A minibinder against the helical face of Cmr5

The surface covered by the binder is built from helices, with basic side chains lying beside a patch of aromatic and aliphatic ones. It belongs to the CRISPR type III-B/RAMP module-associated protein Cmr5 from Thermoanaerobacteraceae. All structures and effects on binding described here are computed, not measured.

Target sequence: MSDRESIKTTANDRAKFAYECVKKVCENQDEEFRKNYKSYSKKLMAMIKINGFGATLAFMKGSFQKKGGKAYKELYNNIDTWLKLRSCPVSSFYNNAEGRDMVEKVLSLESDSYRVITKEVMEFINWIRRFAEGMIMDD

Starting binder sequence: SEEERREEVLDKFFDLVASLPEAITMSKRNGFDELLKKVEKADDEAMAVPLLTAPTDEIEKVVEKYKAEFEKLDKEFEELAAQ

This is the structural model for those sequences.
Amino acid sequence: MSDRESIKTTANDRAKFAYECVKKVCENQDEEFRKNYKSYSKKLMAMIKINGFGATLAFMKGSFQKKGGKAYKELYNNIDTWLKLRSCPVSSFYNNAEGRDMVEKVLSLESDSYRVITKEVMEFINWIRRFAEGMIMDD
Amino acid sequence: SEEERREEVLDKFFDLVASLPEAITMSKRNGFDELLKKVEKADDEAMAVPLLTAPTDEIEKVVEKYKAEFEKLDKEFEELAAQ
Repeated sequence: MSDRESIKTTANDRAKFAYECVKKVCENQDEEFRKNYKSYSKKLMAMIKINGFGATLAFMKGSFQKKGGKAYKELYNNIDTWLKLRSCPVSSFYNNAEGRDMVEKVLSLESDSYRVITKEVMEFINWIRRFAEGMIMDD
Repeated sequence: SEEERREEVLDKFFDLVASLPEAITMSKRNGFDELLKKVEKADDEAMAVPLLTAPTDEIEKVVEKYKAEFEKLDKEFEELAAQ
């Protein structure tokens, strides 16, 4: 009973934070930024599955200064912030990981911790994708 | 305040939809194809609600509608899983 309630509360907090992230994007007046954010959020899960979480983060970071880079930077920062929040199940070892930047922290993790954090990020990104699809209009 | 009421209704909405990804995964894993179609439809409809602009009363109506629907779908899953 208490374990089920705790799991539901964590899932609620994950969804709520993802909603707030997408709401902020919707309030941005730059249409190209909003469209790119929506498009990239749909692709991140596949990128993580195919290339791995660390490689995906390195790709996103390498894209910050390129066309569409603002949207990758926003998604990167959304993930970083979620992983730091107390509501996030992996925040204790994410916050204690070596490195100043998310990609450095993730690459420093042992295999078990890396797998757990990857799963958490996949769940979070799925909420981002779901809210972006419903809240960000193409026109 | 109305702002506080809206936040309460949004929290109920998040509570409602939070289990949908797991429900979809479990329906797929178990091969419950007809149930999966129902869960995916309910998910699509709930997630299409324009949360930024919809009046609080409209969001609350959606929460009440889909709370009953998701309880029904959960019961259907349990019945299928028991076979």

The 83-residue helical binder begins without a reliably predicted position on the target. Every change is made in the binder, and each trial is built on and compared with the best design so far.

Trial 1. Pro21His is predicted to boost binding greatly and is carried forward. The binder now has a defined position, with His21 in helix 1 hydrogen bonding to target Glu123 and resting against target Trp127. Histidine offers both polar atoms and a flat ring, and removing proline probably also steadies the helix.

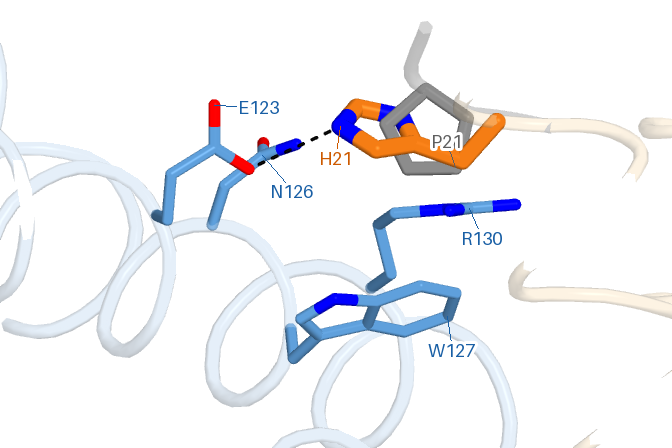
Pro21His beside target Glu123, Asn126, Trp127 and Arg130, with the old side chain gray, the new one orange and target residues blue. These views use one predicted model apiece and draw its polar contacts as dashes; the description keeps to bonds found in a majority of the models.

Trial 2. With Leu51Ile, predicted binding is much weaker. Leu51, in a binder loop, lies against target Tyr19 and Phe131, whereas the variant cannot be placed reliably. The two side chains are isomers, so shape is the likely cause: branching next to the backbone may fit these rings poorly.

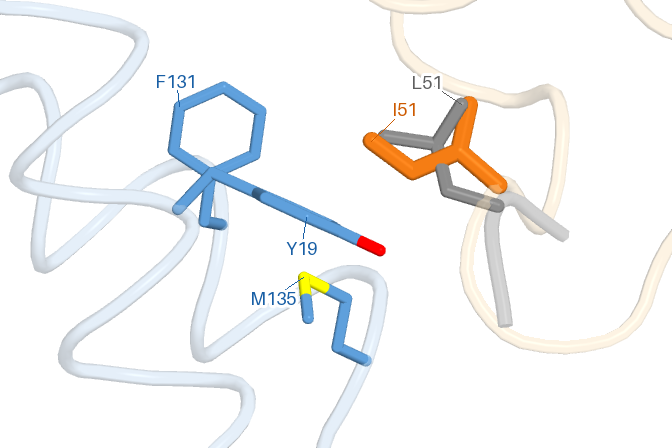
Leu51Ile with target Tyr19, Phe131 and Met135.

Trial 3. Together, Asp11Asn, His21Leu and Asp43Ser are strongly disfavored by the calculation. Beforehand, binder Asp11 and Asp43 form salt bridges with target Lys16 and Arg130, respectively, and binder His21 hydrogen bonds to target Glu123. Afterward, no dependable complex emerges. All three changes remove polar or charged partners, so none can be singled out.

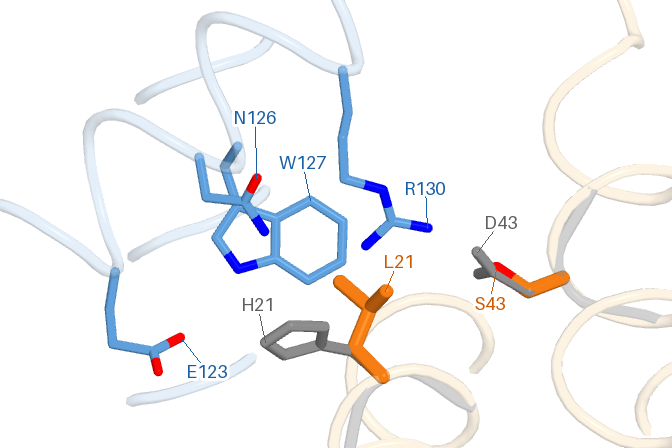
His21Leu and Asp43Ser, overlaid on the earlier pose, near target Glu123, Trp127 and Arg130.

Trial 4. Leu20Phe is expected to enhance affinity greatly and joins the best design so far. Neither side chain at this helix 1 position makes lasting contact with the target, but the interface shifts. Binder Asp15 trades a hydrogen bond to target Asn12 for a salt bridge with target Lys8, and binder Ala18 settles against both. The binder also loses its His21 hydrogen bond to target Glu123 and its Leu52 contact with target Lys23. The larger ring may act indirectly, through the binder's internal packing.

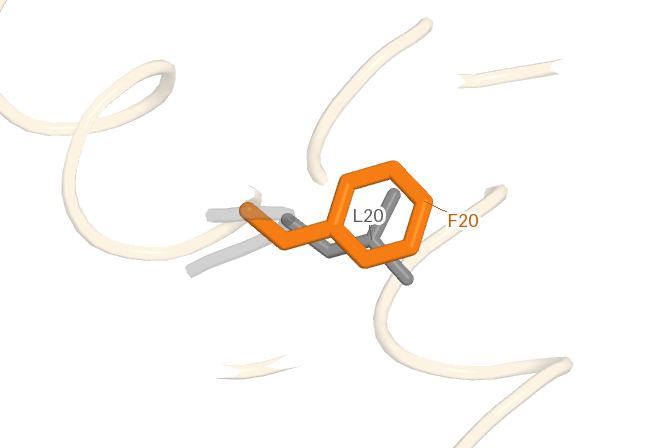
Leu20Phe, with no target residue near enough to draw.

Trial 5. Lys28Glu is predicted to be deleterious. This helix 1 position has no persistent target contact with either charge, so the contacts do not explain the loss.

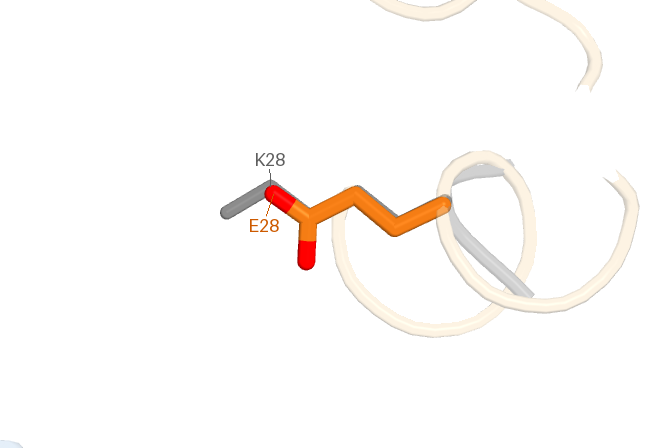
Lys28Glu, with no target residue within drawing range.

Trial 6. The combination of Glu8Arg, Asp15Ser and His21Glu is predicted to diminish binding sharply. Binder position 8 makes no lasting contact either way. Ser15 gives up the salt bridge to target Lys8 and only grazes target Asn12, while Glu21 keeps target Trp127 but loses target Ala11. Either loss could contribute.

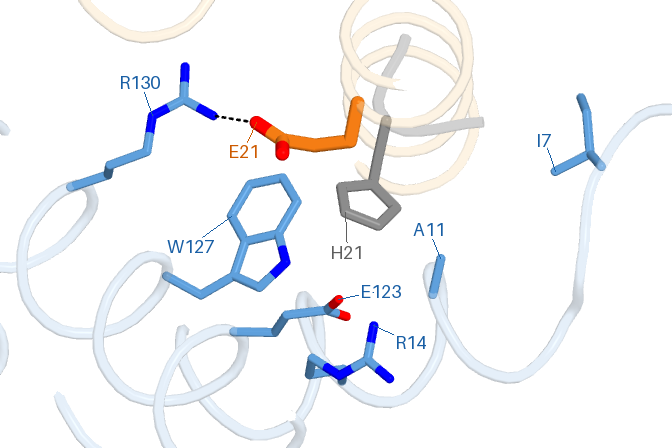
His21Glu among target Ala11, Arg14, Glu123 and Trp127.

Trial 7. Asp43Ser alone makes predicted binding much weaker. In helix 2, the salt bridge to target Arg130 becomes a hydrogen bond, and renewed contact between binder Leu52 and target Lys23 does not compensate. A neutral hydroxyl appears to be a poor substitute for a carboxylate opposite this arginine.

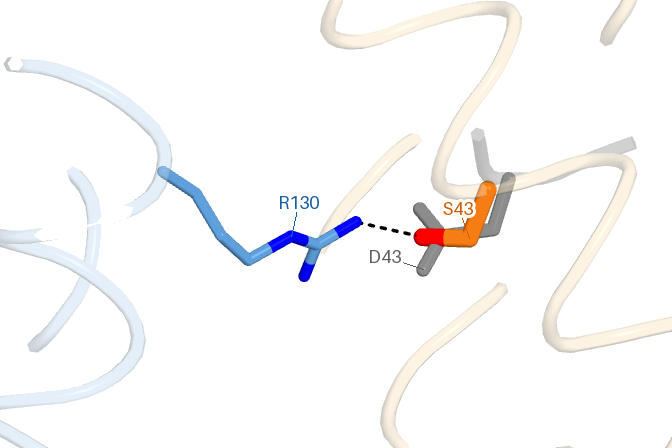
Asp43Ser facing target Arg130.

Trial 8. Leu52Gly is predicted to be roughly neutral and is not retained. This loop leucine touches target Cys26 and Met135, whereas glycine only brushes the methionine. Binder Leu51 gains contact with target Met135, which may offset the missing side chain.

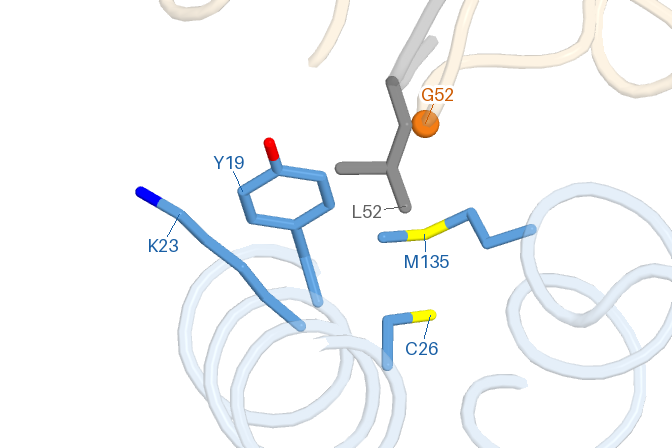
Leu52Gly near target Tyr19, Lys23, Cys26 and Met135.

Trial 9. Met47Trp is expected to reduce affinity substantially. Both side chains reach from helix 2 to target Trp127, Arg130 and Phe131. With tryptophan, binder Phe14 gains contact with target Ala15, but binder Asp11 and Leu51 part from target Lys16 and Tyr19, respectively. The rigid indole may displace the binder where flexible methionine adapts.

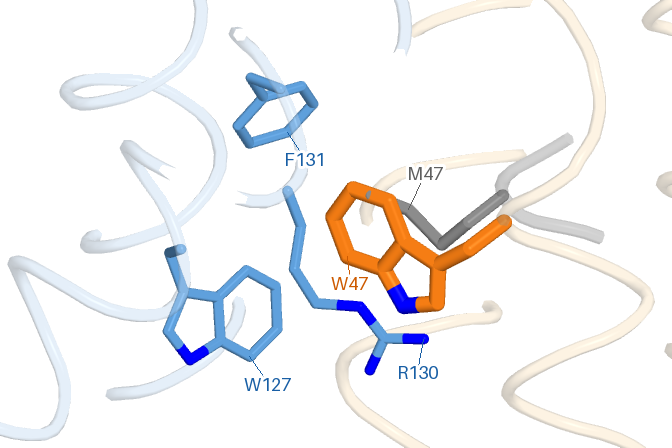
Met47Trp against target Trp127, Arg130 and Phe131.

Trial 10. Phe14Arg, Ala18Trp and Asp74Glu are jointly predicted to be highly deleterious. Binder Phe14 had rested on target Lys16, Tyr19 and Phe131, binder Ala18 on target Lys8, Ala11 and Asn12, and binder Asp74 had paired with target Arg4. The variant has no trustworthy placement. Lost aromatic packing, crowding and a longer acid are all possible contributors.

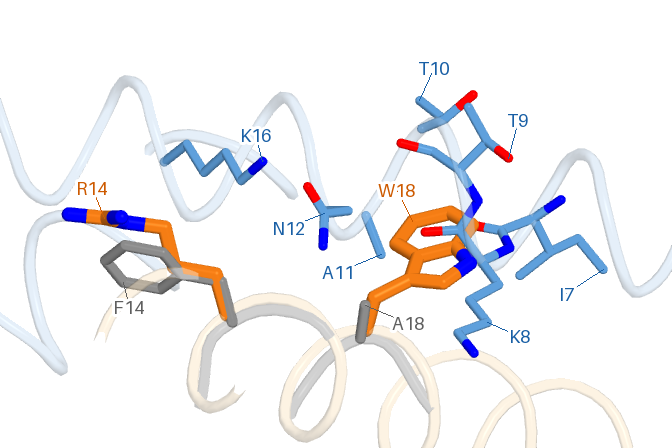
Phe14Arg and Ala18Trp, overlaid on the earlier pose, near target Lys8, Ala11, Asn12 and Lys16.

Trial 11. His21Ser is disfavored by the calculation. Histidine sits against target Ala11 and Trp127, which serine scarcely reaches. This suggests that the ring supplies useful packing beyond any benefit of removing proline.

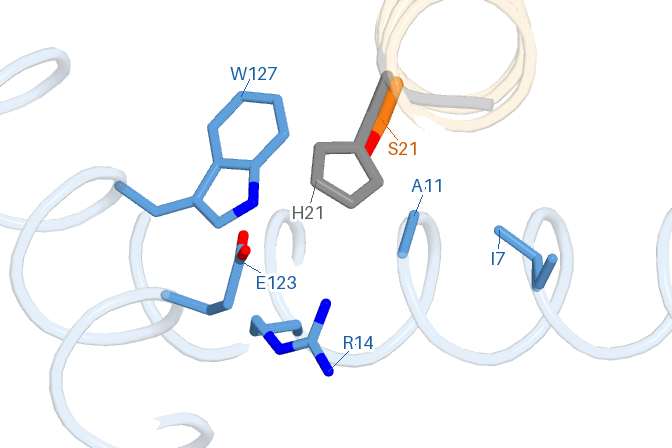
His21Ser with target Ala11, Glu123 and Trp127.

Trial 12. Leu51Val is predicted to diminish binding greatly. The packing on target Tyr19 and Phe131 gives way to an uncertain complex. Valine, like isoleucine, branches at the beta carbon, supporting the inference that this site needs leucine's shape and reach.

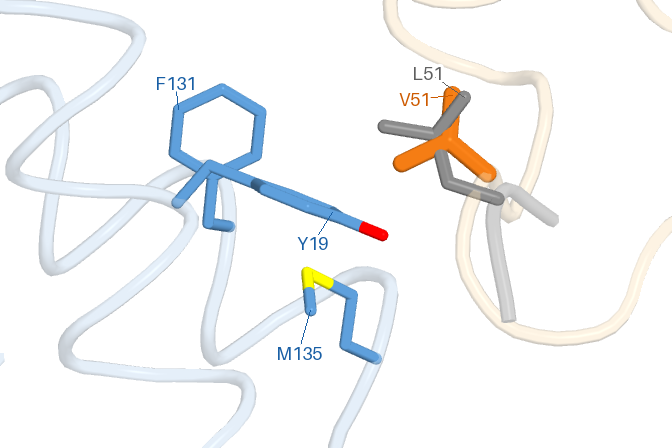
Leu51Val beside target Tyr19, Phe131 and Met135.

Trial 13. With His21Glu alone, predicted binding is far weaker. The ring that met target Ala11 and Trp127 is gone, and the binder's position becomes uncertain. Repulsion from target Glu123 may explain why glutamate fares worse than serine, although a complex containing it is still modelled in trial 6.

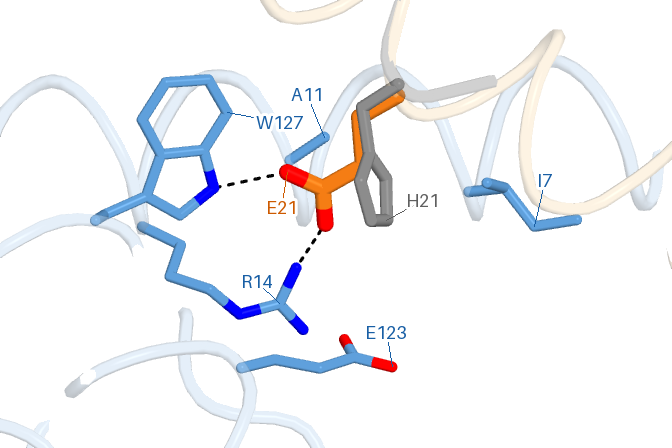
His21Glu near target Ile7, Ala11, Arg14, Glu123 and Trp127.

Trial 14. Ala23Leu, Asn30His and Asp33Ser together are predicted to be beneficial, and all are carried forward. Leu23 in helix 1 lightly touches target Arg4, where alanine had no lasting contact. Binder positions 30 and 33 remain without stable partners, and binder Met47 loses contact with target Trp127. These contacts neither explain the gain nor assign it to one change.

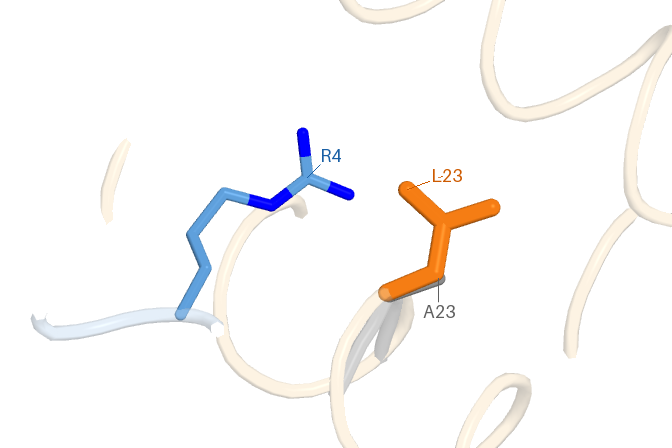
Ala23Leu beside target Arg4.

Trial 15. Leu52Val leaves predicted binding about the same and is not adopted. Valine keeps the contact with target Met135 and loses that with target Cys26. As with glycine, the result suggests a tolerant position.

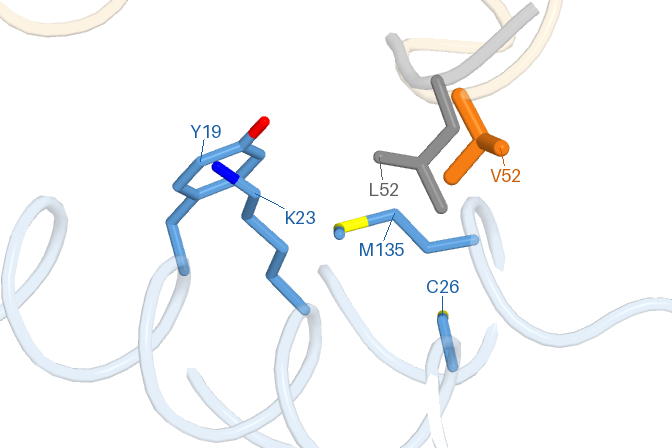
Leu52Val with target Tyr19, Lys23, Cys26 and Met135.

Trial 16. Ala18Ile is expected to reduce affinity sharply. Isoleucine keeps alanine's contacts with target Lys8, Ala11 and Asn12 and adds target Trp127, while binder Met26 reaches target Ile7. However, binder Asp11 and Phe14 both lose target Lys16, and the backbone hydrogen bond between binder Phe14 and target Asn12 disappears. The added bulk probably levers this part of helix 1 away.

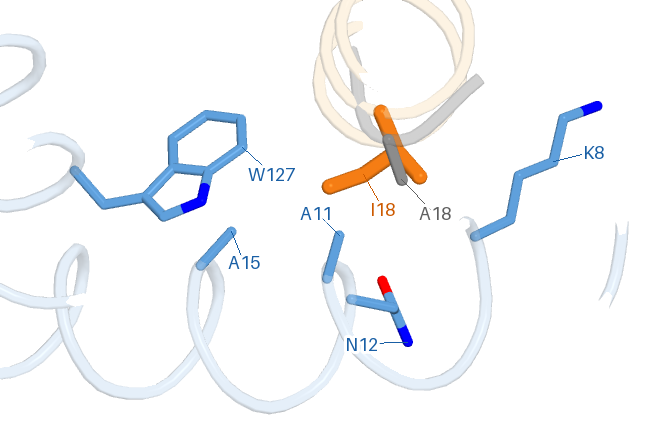
Ala18Ile among target Lys8, Ala11, Asn12, Ala15 and Trp127.

Trial 17. His21Pro, Thr25Ile and Asp43Ser in combination are strongly disfavored by the calculation. The original residues engage target Ala11 and Trp127, Ile7, and Arg130, respectively, and the variant has no reliable placement. Trials 1 and 7 make the proline and serine plausible causes, while the effect of Thr25Ile alone is unknown.

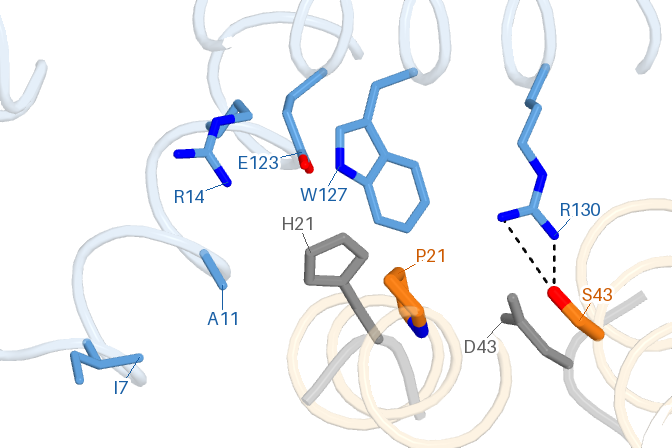
His21Pro and Asp43Ser near target Ala11, Glu123, Trp127 and Arg130.

The best design overall comes from trial 14 and carries Leu20Phe, Pro21His, Ala23Leu, Asn30His and Asp33Ser. Its predicted binding is far stronger than that of the starting design, and its interface is modelled with confidence.

Final binder sequence: SEEERREEVLDKFFDLVASFHELITMSKRHGFSELLKKVEKADDEAMAVPLLTAPTDEIEKVVEKYKAEFEKLDKEFEELAAQ

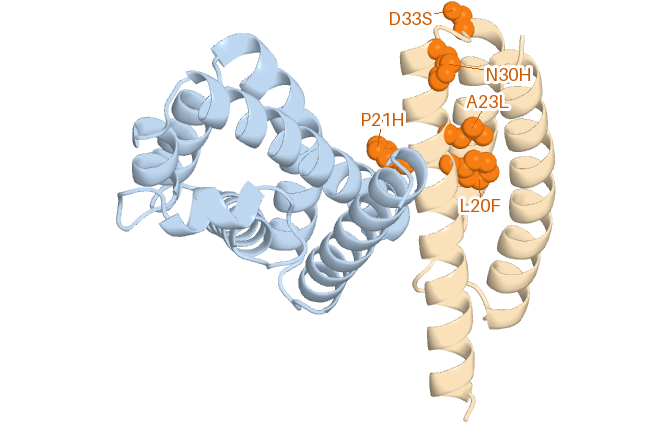
The final complex, with the target pale blue, the binder pale orange and side chains that differ from the start as orange spheres.

The predictions favor a binder that fits closely against the target's aromatic patch of Tyr19, Trp127 and Phe131. Binder Phe14, Val17, His21, Met47 and Leu51 cover it. Among the side chains tried, the preferences are a histidine ring at 21, flexible methionine at 47, leucine at 51 and small alanine at 18. Phenylalanine at 20 is favored without direct contact, and position 52 tolerates smaller residues.

Around this patch, the modelled interface pairs binder acids with target bases: Asp11 with Lys16, Asp15 with Lys8, Asp43 and Asp44 with Arg130, and Glu22, Asp74 and Glu78 with Arg4. Of these acids, only Asp43 is tested alone. The predictions argue against removing its charge, against beta branching at binder position 51, against proline, serine or glutamate at 21, and against extra bulk at 18 or 47, where new contacts come at the expense of existing ones.